# Substitutions in a minibinder against a Tc1-like transposase domain

The target, a bacterial Tc1-like transposase DDE domain-containing protein: MGLDNVDVWFQDEARFGQQNTTTRLWAKRGSRPRAVKQQQFEYAYLFGSACPARGIGEALVVPWVNKDIMVEHLKQISAVTEKGRHAVVIMDGAGWHTDDIAEQFSNVSIIKLPPYSPELNPIEQVWSWLRQHYLANQSFTDYQDIVSKVCTAWNRFLERADRVTQKCTRDWIDLIS

The starting design, a 68-residue minibinder: MKTYVYFFRARDSRSGRSRTRRLIVTITGASDRYITVELVYEDDEDGPSRRFEVKLWKNRAYSVEFED

Predicted complex (target, then binder):
């Protein structure tokens, strides 16, 4: 296998929920009273991965996080990694990310970053983009609505391969060329 | 060697300031069993750089280890 046959992926989980993340965006300048919101919290978790060099990504939206769901997410990455290629997946080293989660995938290897270190993972910029561009000013009616809106947001992000590449690599090209 | 460079904004958890950070991923070797990968994190001007080197199982997809 040549060194050019390695795909580098960044993976992380993000939570989206009914606590209105857009409350600040609805506060008008000079407004004193903030709306007091009666809140019931429902959340969905996005398992998301991006391969910036190829401009692709994979995702699952689920009600909780665990090892079995990570295995299903890795199946997505394994399935889009062509024969003769190998995926190196860089992820957070949370305690439930055990060393055996890639065991069943001959074309996937995992690099676990120090646990709870989001500042080390470029995919955090994707979460920020989703929240700002598609999920800002959204109210969710129930869990299924969260899932639908998050899936739509993720798919809108993926519609432009250059956007996936740019979120992870653009500034390097601008700085060094 | 195959090298990938990623630029991103990272927030310092202590100060809350955003900094531009580089992650340099280098595939330094590949064999029938292993892939060797180096990760180097570099902050803008004044931050420390952090380096990780790791040997990955290729044909069995087991665990990932960080090595210097």

The binder's strands lie across a largely hydrophobic surface built from the target's V6, V8, F10, V88 and I111. To one side are the target's L120 and P122, with polar E119 and Q125 beside them; elsewhere the site takes in its N-terminus, H86 and the strand from V108 to K112. All structures and binding effects described here are computed, and however plausible, none has been measured.

Each candidate is compared with the template, the best design up to that point. Substitutions always refer to the binder.

## F7H+L39D

F7H+L39D is predicted to weaken binding sharply, and no reliable binding mode emerges. In the template, F7 rests against the target's D171, and L39 against its I111. A carboxylate beside isoleucine would be costly to bury, which makes L39D the likelier culprit, but the two effects cannot be separated.

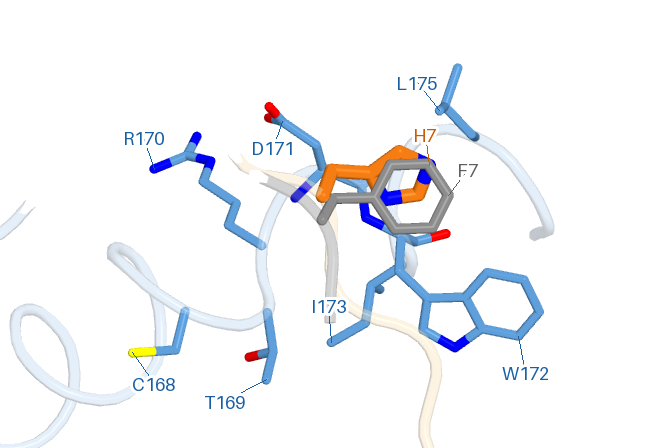
F7H overlaid on the template's pose near target R170, D171 and W172, with the old side chain gray, the new one orange and the target's residues blue. Here and below, any dashes link polar atoms that lie close in one sampled model; only those that persist from model to model count as bonds in the text.

## I35K

With I35K, predicted binding is greatly reduced. I35, on the third strand, sits against the target's M1 and H86, whereas the lysine variant cannot be placed with confidence. A long, charged side chain probably suits this niche poorly compared with a compact hydrophobic one.

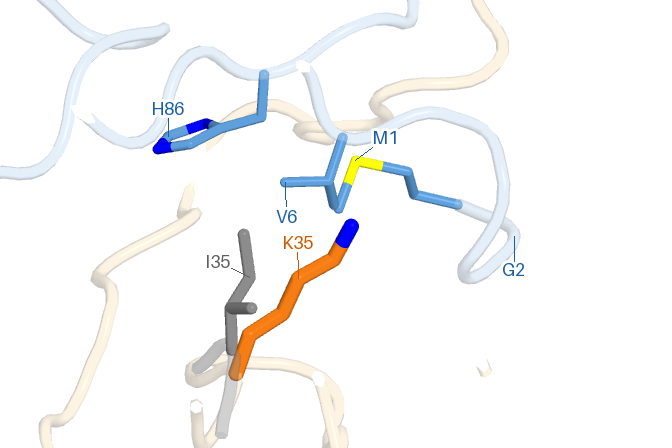
I35K overlaid on the template's pose, with target M1, V6 and H86.

## F7N

F7N is predicted to strengthen binding, and the candidate becomes the template. Asparagine touches the target's D171 just as phenylalanine did, so the contacts do not explain the gain. A small amide may simply be a better neighbor for a carboxylate. The position evidently needs no ring, which adds to the suspicion of L39D.

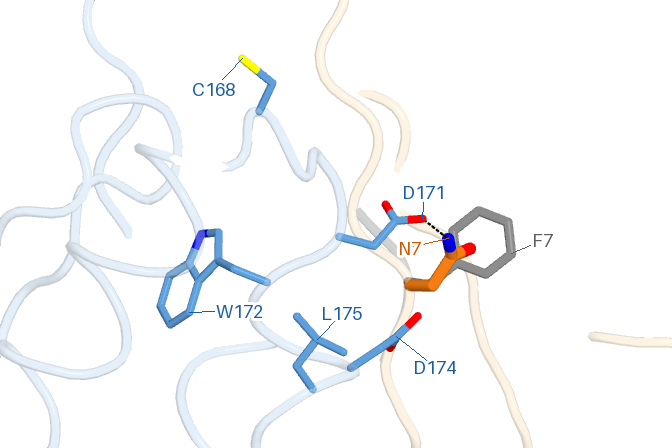
F7N with target C168, D171 and W172.

## V37G+L56F

Predicted binding is reduced by V37G+L56F. V37 met the target's I111, and L56 its V88, S109 and I111; neither replacement holds a lasting contact. The binder's V54 also leaves I111, and its N7 and R21 lose their partners. Glycine removes a side chain and can loosen a strand, while phenylalanine may be too bulky, so either could disrupt this aliphatic cluster.

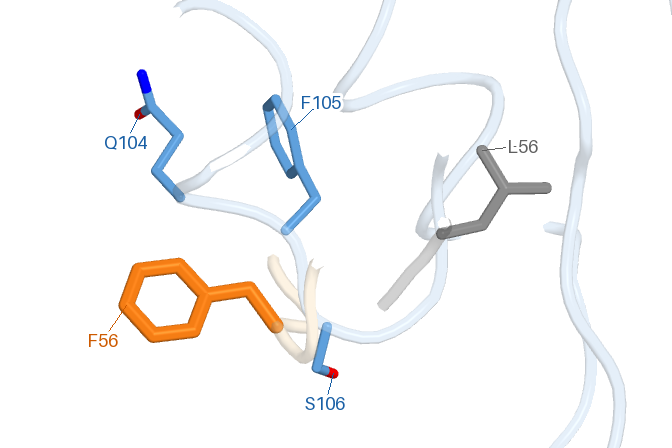
L56F, with the old binder overlaid on the new pose, near target Q104, F105 and S106.

## V5P+V54Q

V5P+V54Q is predicted to weaken binding. V5 only grazed the target's R170 and proline now reaches its L175, but glutamine gives up V54's contact with target I111. The binder shifts, gaining some hydrophobic contacts while its Y4 loses a hydrogen bond to the target's V6 backbone. Proline may distort the first strand, and glutamine is a poor match for isoleucine.

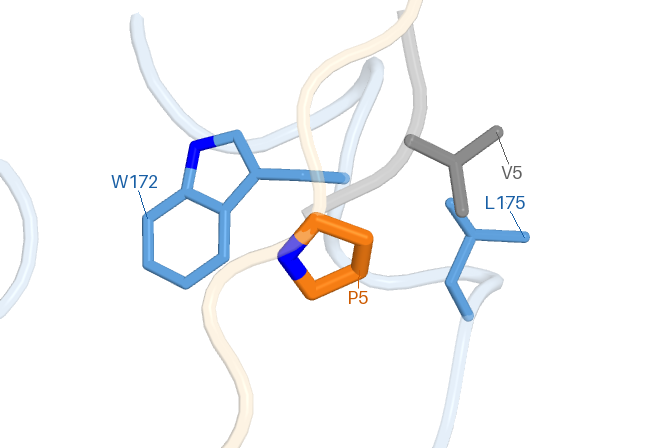
V5P, with the old binder overlaid on the new pose, beside target W172 and L175.

## F8W+I35K

For F8W+I35K, predicted binding is much reduced, with no dependable pose. F8 had lain against the target's P122, and I35 against its M1 and H86. Since I35K alone was similarly damaging, we learn little about tryptophan at position 8.

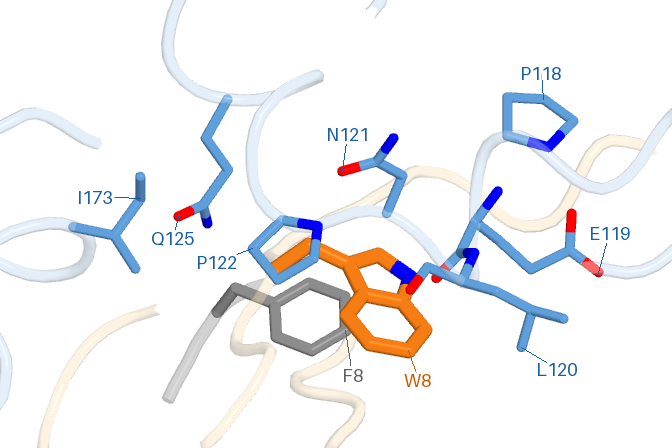
F8W overlaid on the template's pose, with target E119, L120 and P122.

## F8Y+G29W

Predicted binding is improved by F8Y+G29W, and both are carried forward. Tyrosine preserves the ring contact with the target's P122 and adds a hydrogen bond to its E119 backbone, while the binder's R21 loses its own bond to that backbone. W29 skims target L3, as glycine did, but nearby binder residues I27 and A30 now settle against L3. Either change could account for the gain.

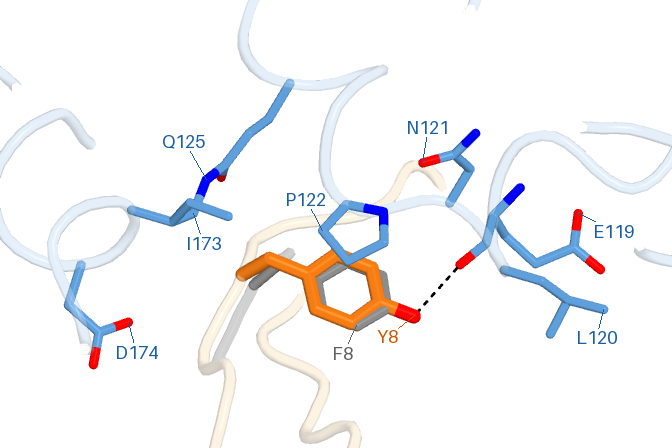
F8Y with target E119, L120, P122 and Q125.

## Y6A+Y41V

Y6A+Y41V is predicted to weaken binding severely, leaving the binder's placement uncertain. Y6 covered the target's F10 and P52, while Y41 lay against its L120 and hydrogen-bonded to that residue's backbone. The smaller side chains presumably cannot fill these spaces, and valine has no hydroxyl to offer. How the loss divides between them is unknown.

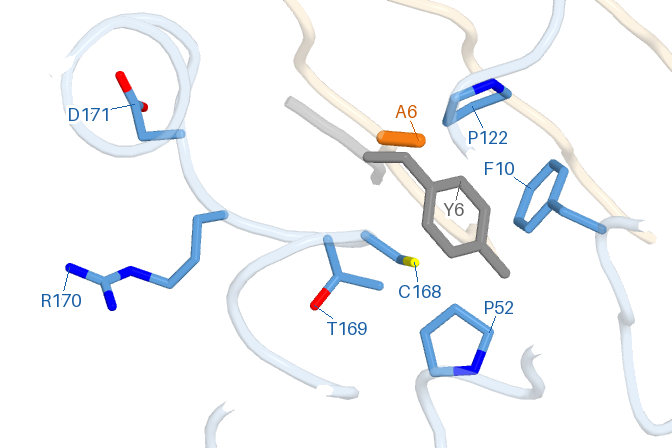
Y6A with target F10, P52 and P122.

## Y41L+A61T

With Y41L+A61T, predicted binding is reduced. Leucine still touches the target's L120 but cannot make tyrosine's hydrogen bond. On the fifth strand, threonine retains alanine's contacts with target D99 and I110, still bonds to the D99 backbone, and also reaches K112. The binder's N59 loses a bond to the target's E103 backbone. The missing tyrosine hydroxyl is a plausible cause.

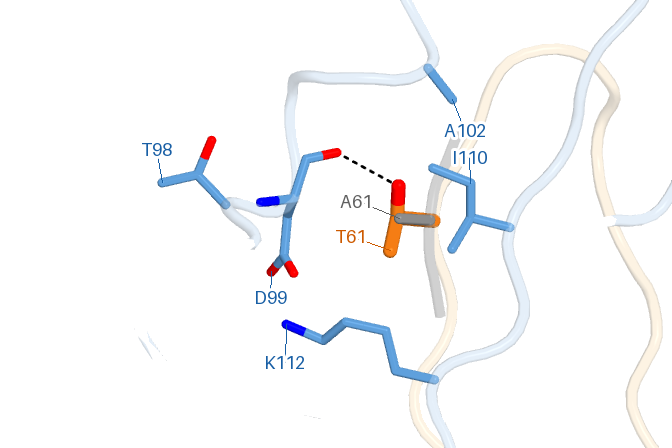
A61T with target D99, I110 and K112.

## R21Y+A61T

R21Y+A61T is predicted to strengthen binding and gives the next template. R21 had only a marginal contact with the target's E119; tyrosine lies against it, and the binder's S13 gains hydrogen bonds to it, although binder D12 brings a negative charge close. T61 again adds contact with target K112. Because A61T appears in both candidates, the previous loss more likely came from Y41L, though threonine's own contribution remains unresolved.

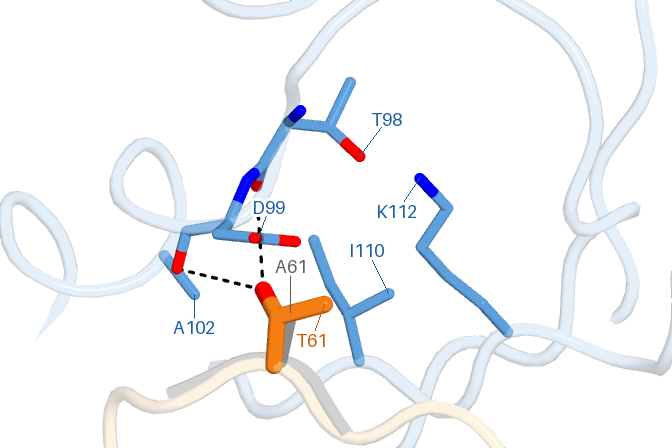
A61T with target T98, D99, I110 and K112.

## R9V+I35K

Predicted binding is heavily reduced by R9V+I35K, and no trustworthy complex forms in the model. R9 bonded to the target's Q125 through its backbone, which valine could in principle also do. I35 sits between target V6 and H86 in this template, and losing it to lysine is probably explanation enough.

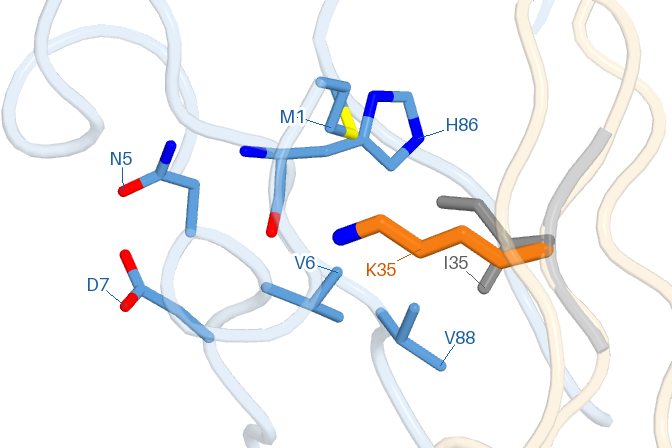
I35K overlaid on the template's pose, with target V6, H86 and V88.

## Y4F+S63N

Y4F+S63N improves predicted binding, and the template takes on both. Phenylalanine forfeits the hydrogen bond to the target's V6 backbone but stays against its V8 and A53, so that hydroxyl looks dispensable. S63 scarcely reached target K112; the longer asparagine contacts it and hydrogen-bonds to target D99, and the binder's V64 also meets K112. The benefit could arise at either site.

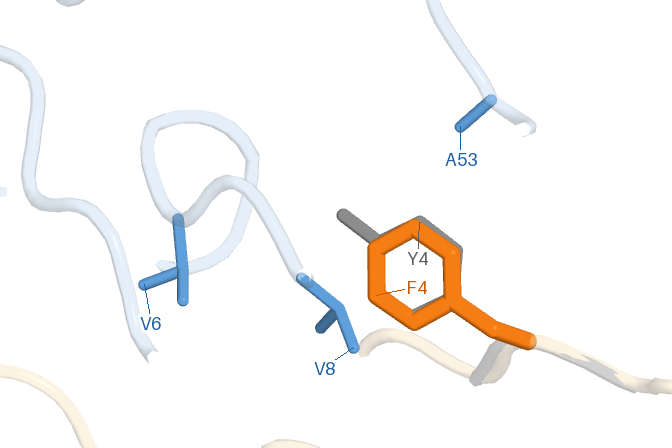
Y4F with target V6, V8 and A53.

## A30V+D44L

A30V+D44L is predicted to weaken binding drastically, with no well-defined pose. A30 sat against the target's L3, where a branched side chain might be crowded. D44 lies in a loop with no persistent target contact, so any harm from leucine may act through the binder's own fold. The contacts do not settle the matter.

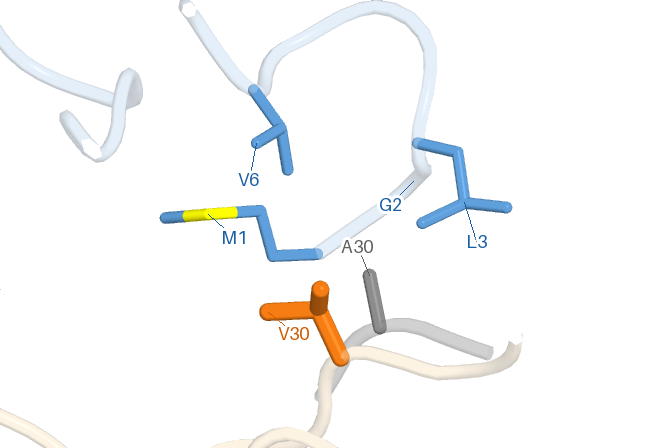
A30V with target M1, L3 and V6.

## R60K+Y62A

Predicted binding is essentially unchanged by R60K+Y62A, so the template stays. Lysine forms a salt bridge with the target's E103, which arginine simply leaned on. Position 60 keeps its backbone pairing with target I110, and position 62 with I110 and K112. Main-chain hydrogen bonds seem to do the work here, which would explain why the ring can go.

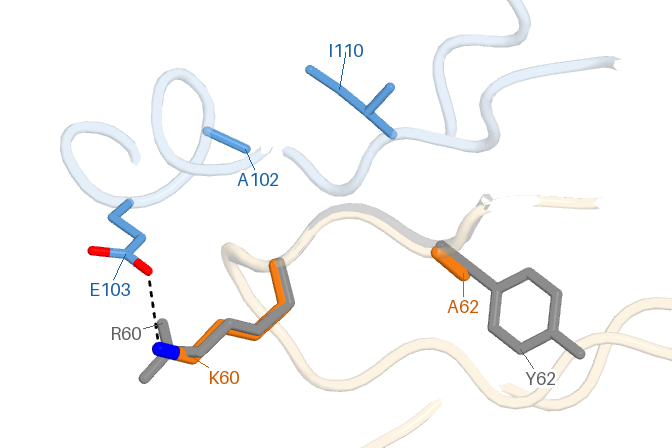
R60K+Y62A with target A102, E103 and I110.

## L56M+E65Q

L56M+E65Q is predicted to weaken binding. Methionine keeps leucine's contacts with the target's V88 and I111 but not S109, and the binder's neighboring W57 loses its backbone bond to S109. Position 65 only brushes target P114 before and after. This points tentatively to position 56, where branched leucine may seat the strand better than flexible methionine.

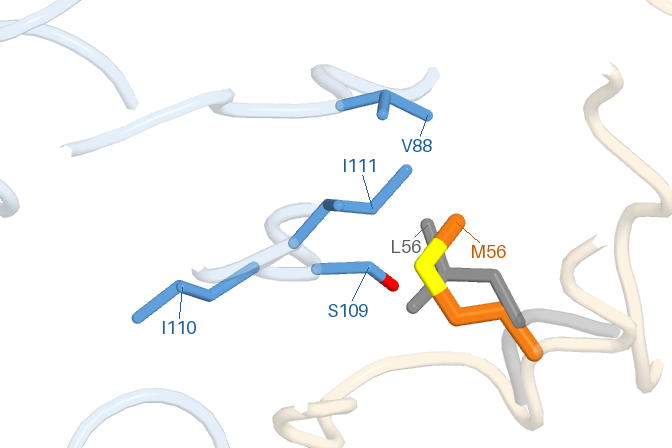
L56M with target V88, S109 and I111.

## V37I+N63T

With V37I+N63T, predicted binding is about the same, and neither is adopted. Isoleucine touches the target's V88 in place of its I111, staying on the hydrophobic patch. Threonine remains against target K112 but drops the hydrogen bond to D99. Either that bond matters little or the two changes offset each other.

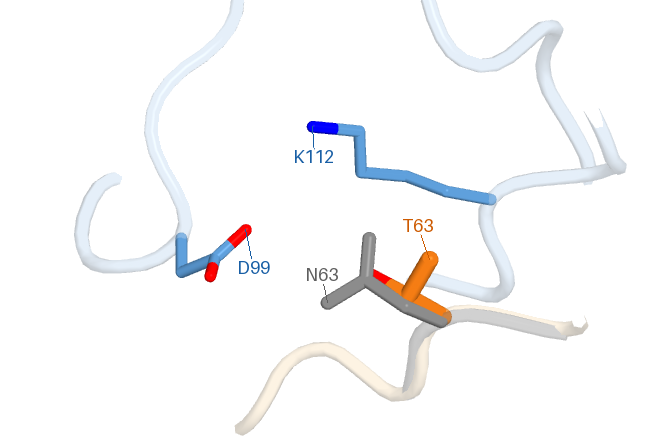
N63T with target D99 and K112.

## V25L+N59W

Predicted binding is reduced by V25L+N59W. Leucine makes fuller contact with the target's V8 than valine did. In the loop, tryptophan keeps N59's contact and backbone pairing with target E103 but loses the backbone bonds to V108 and S109. Asparagine readily adopts turn conformations that tryptophan disfavors, so a distorted loop may outweigh the added hydrophobic contact.

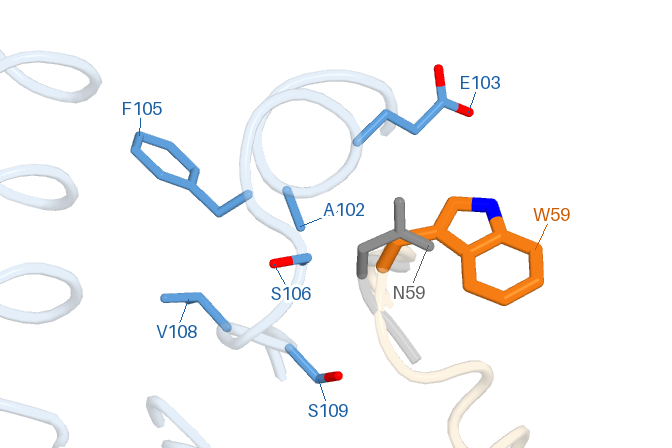
N59W with target E103, V108 and S109.

## The final design

The best design is the template reached with Y4F+S63N: MKTFVYNYRARDSRSGRSRTYRLIVTITWASDRYITVELVYEDDEDGPSRRFEVKLWKNRTYNVEFED

It carries Y4F+F7N+F8Y+R21Y+G29W+A61T+S63N. Its predicted binding is greatly improved over the start, and its interface is modelled with confidence.

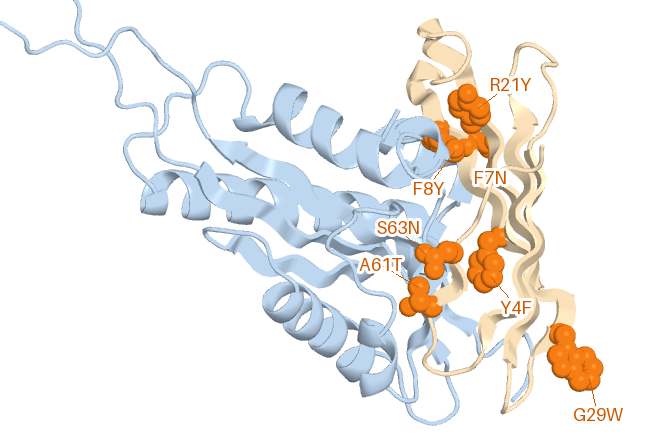
The final complex, with the target pale blue, the binder pale orange and the side chains that differ from the start as orange spheres.

## What this target wants from a binder

The predictions favor aliphatic side chains over the target's V6, H86, V88 and I111: isoleucine at binder position 35, valine or isoleucine at 37, valine at 54 and leucine at 56. They also favor rings, with binder F4 on target V8 and A53, and binder Y6 on target F10 and P52. Around the target's E119, L120 and P122, tyrosines suit binder positions 8, 21 and 41, with 8 and 41 also bonding to the target's backbone.

At the margins, modest polar side chains are favored: asparagine at binder position 7, and threonine or asparagine at 61 and 63, facing target D99 and K112. Binder residues 57 to 64 grip the target's V108–K112 strand largely through their backbone, with N59 worth keeping and some freedom at 60 and 62.

The clearest thing to avoid is lysine at binder position 35. On the less direct evidence of paired substitutions, the predictions also disfavor charged or polar groups facing target I111, proline or glycine at the strand positions tried, shrinking binder Y6 or Y41, replacing L56, and the A30V+D44L combination.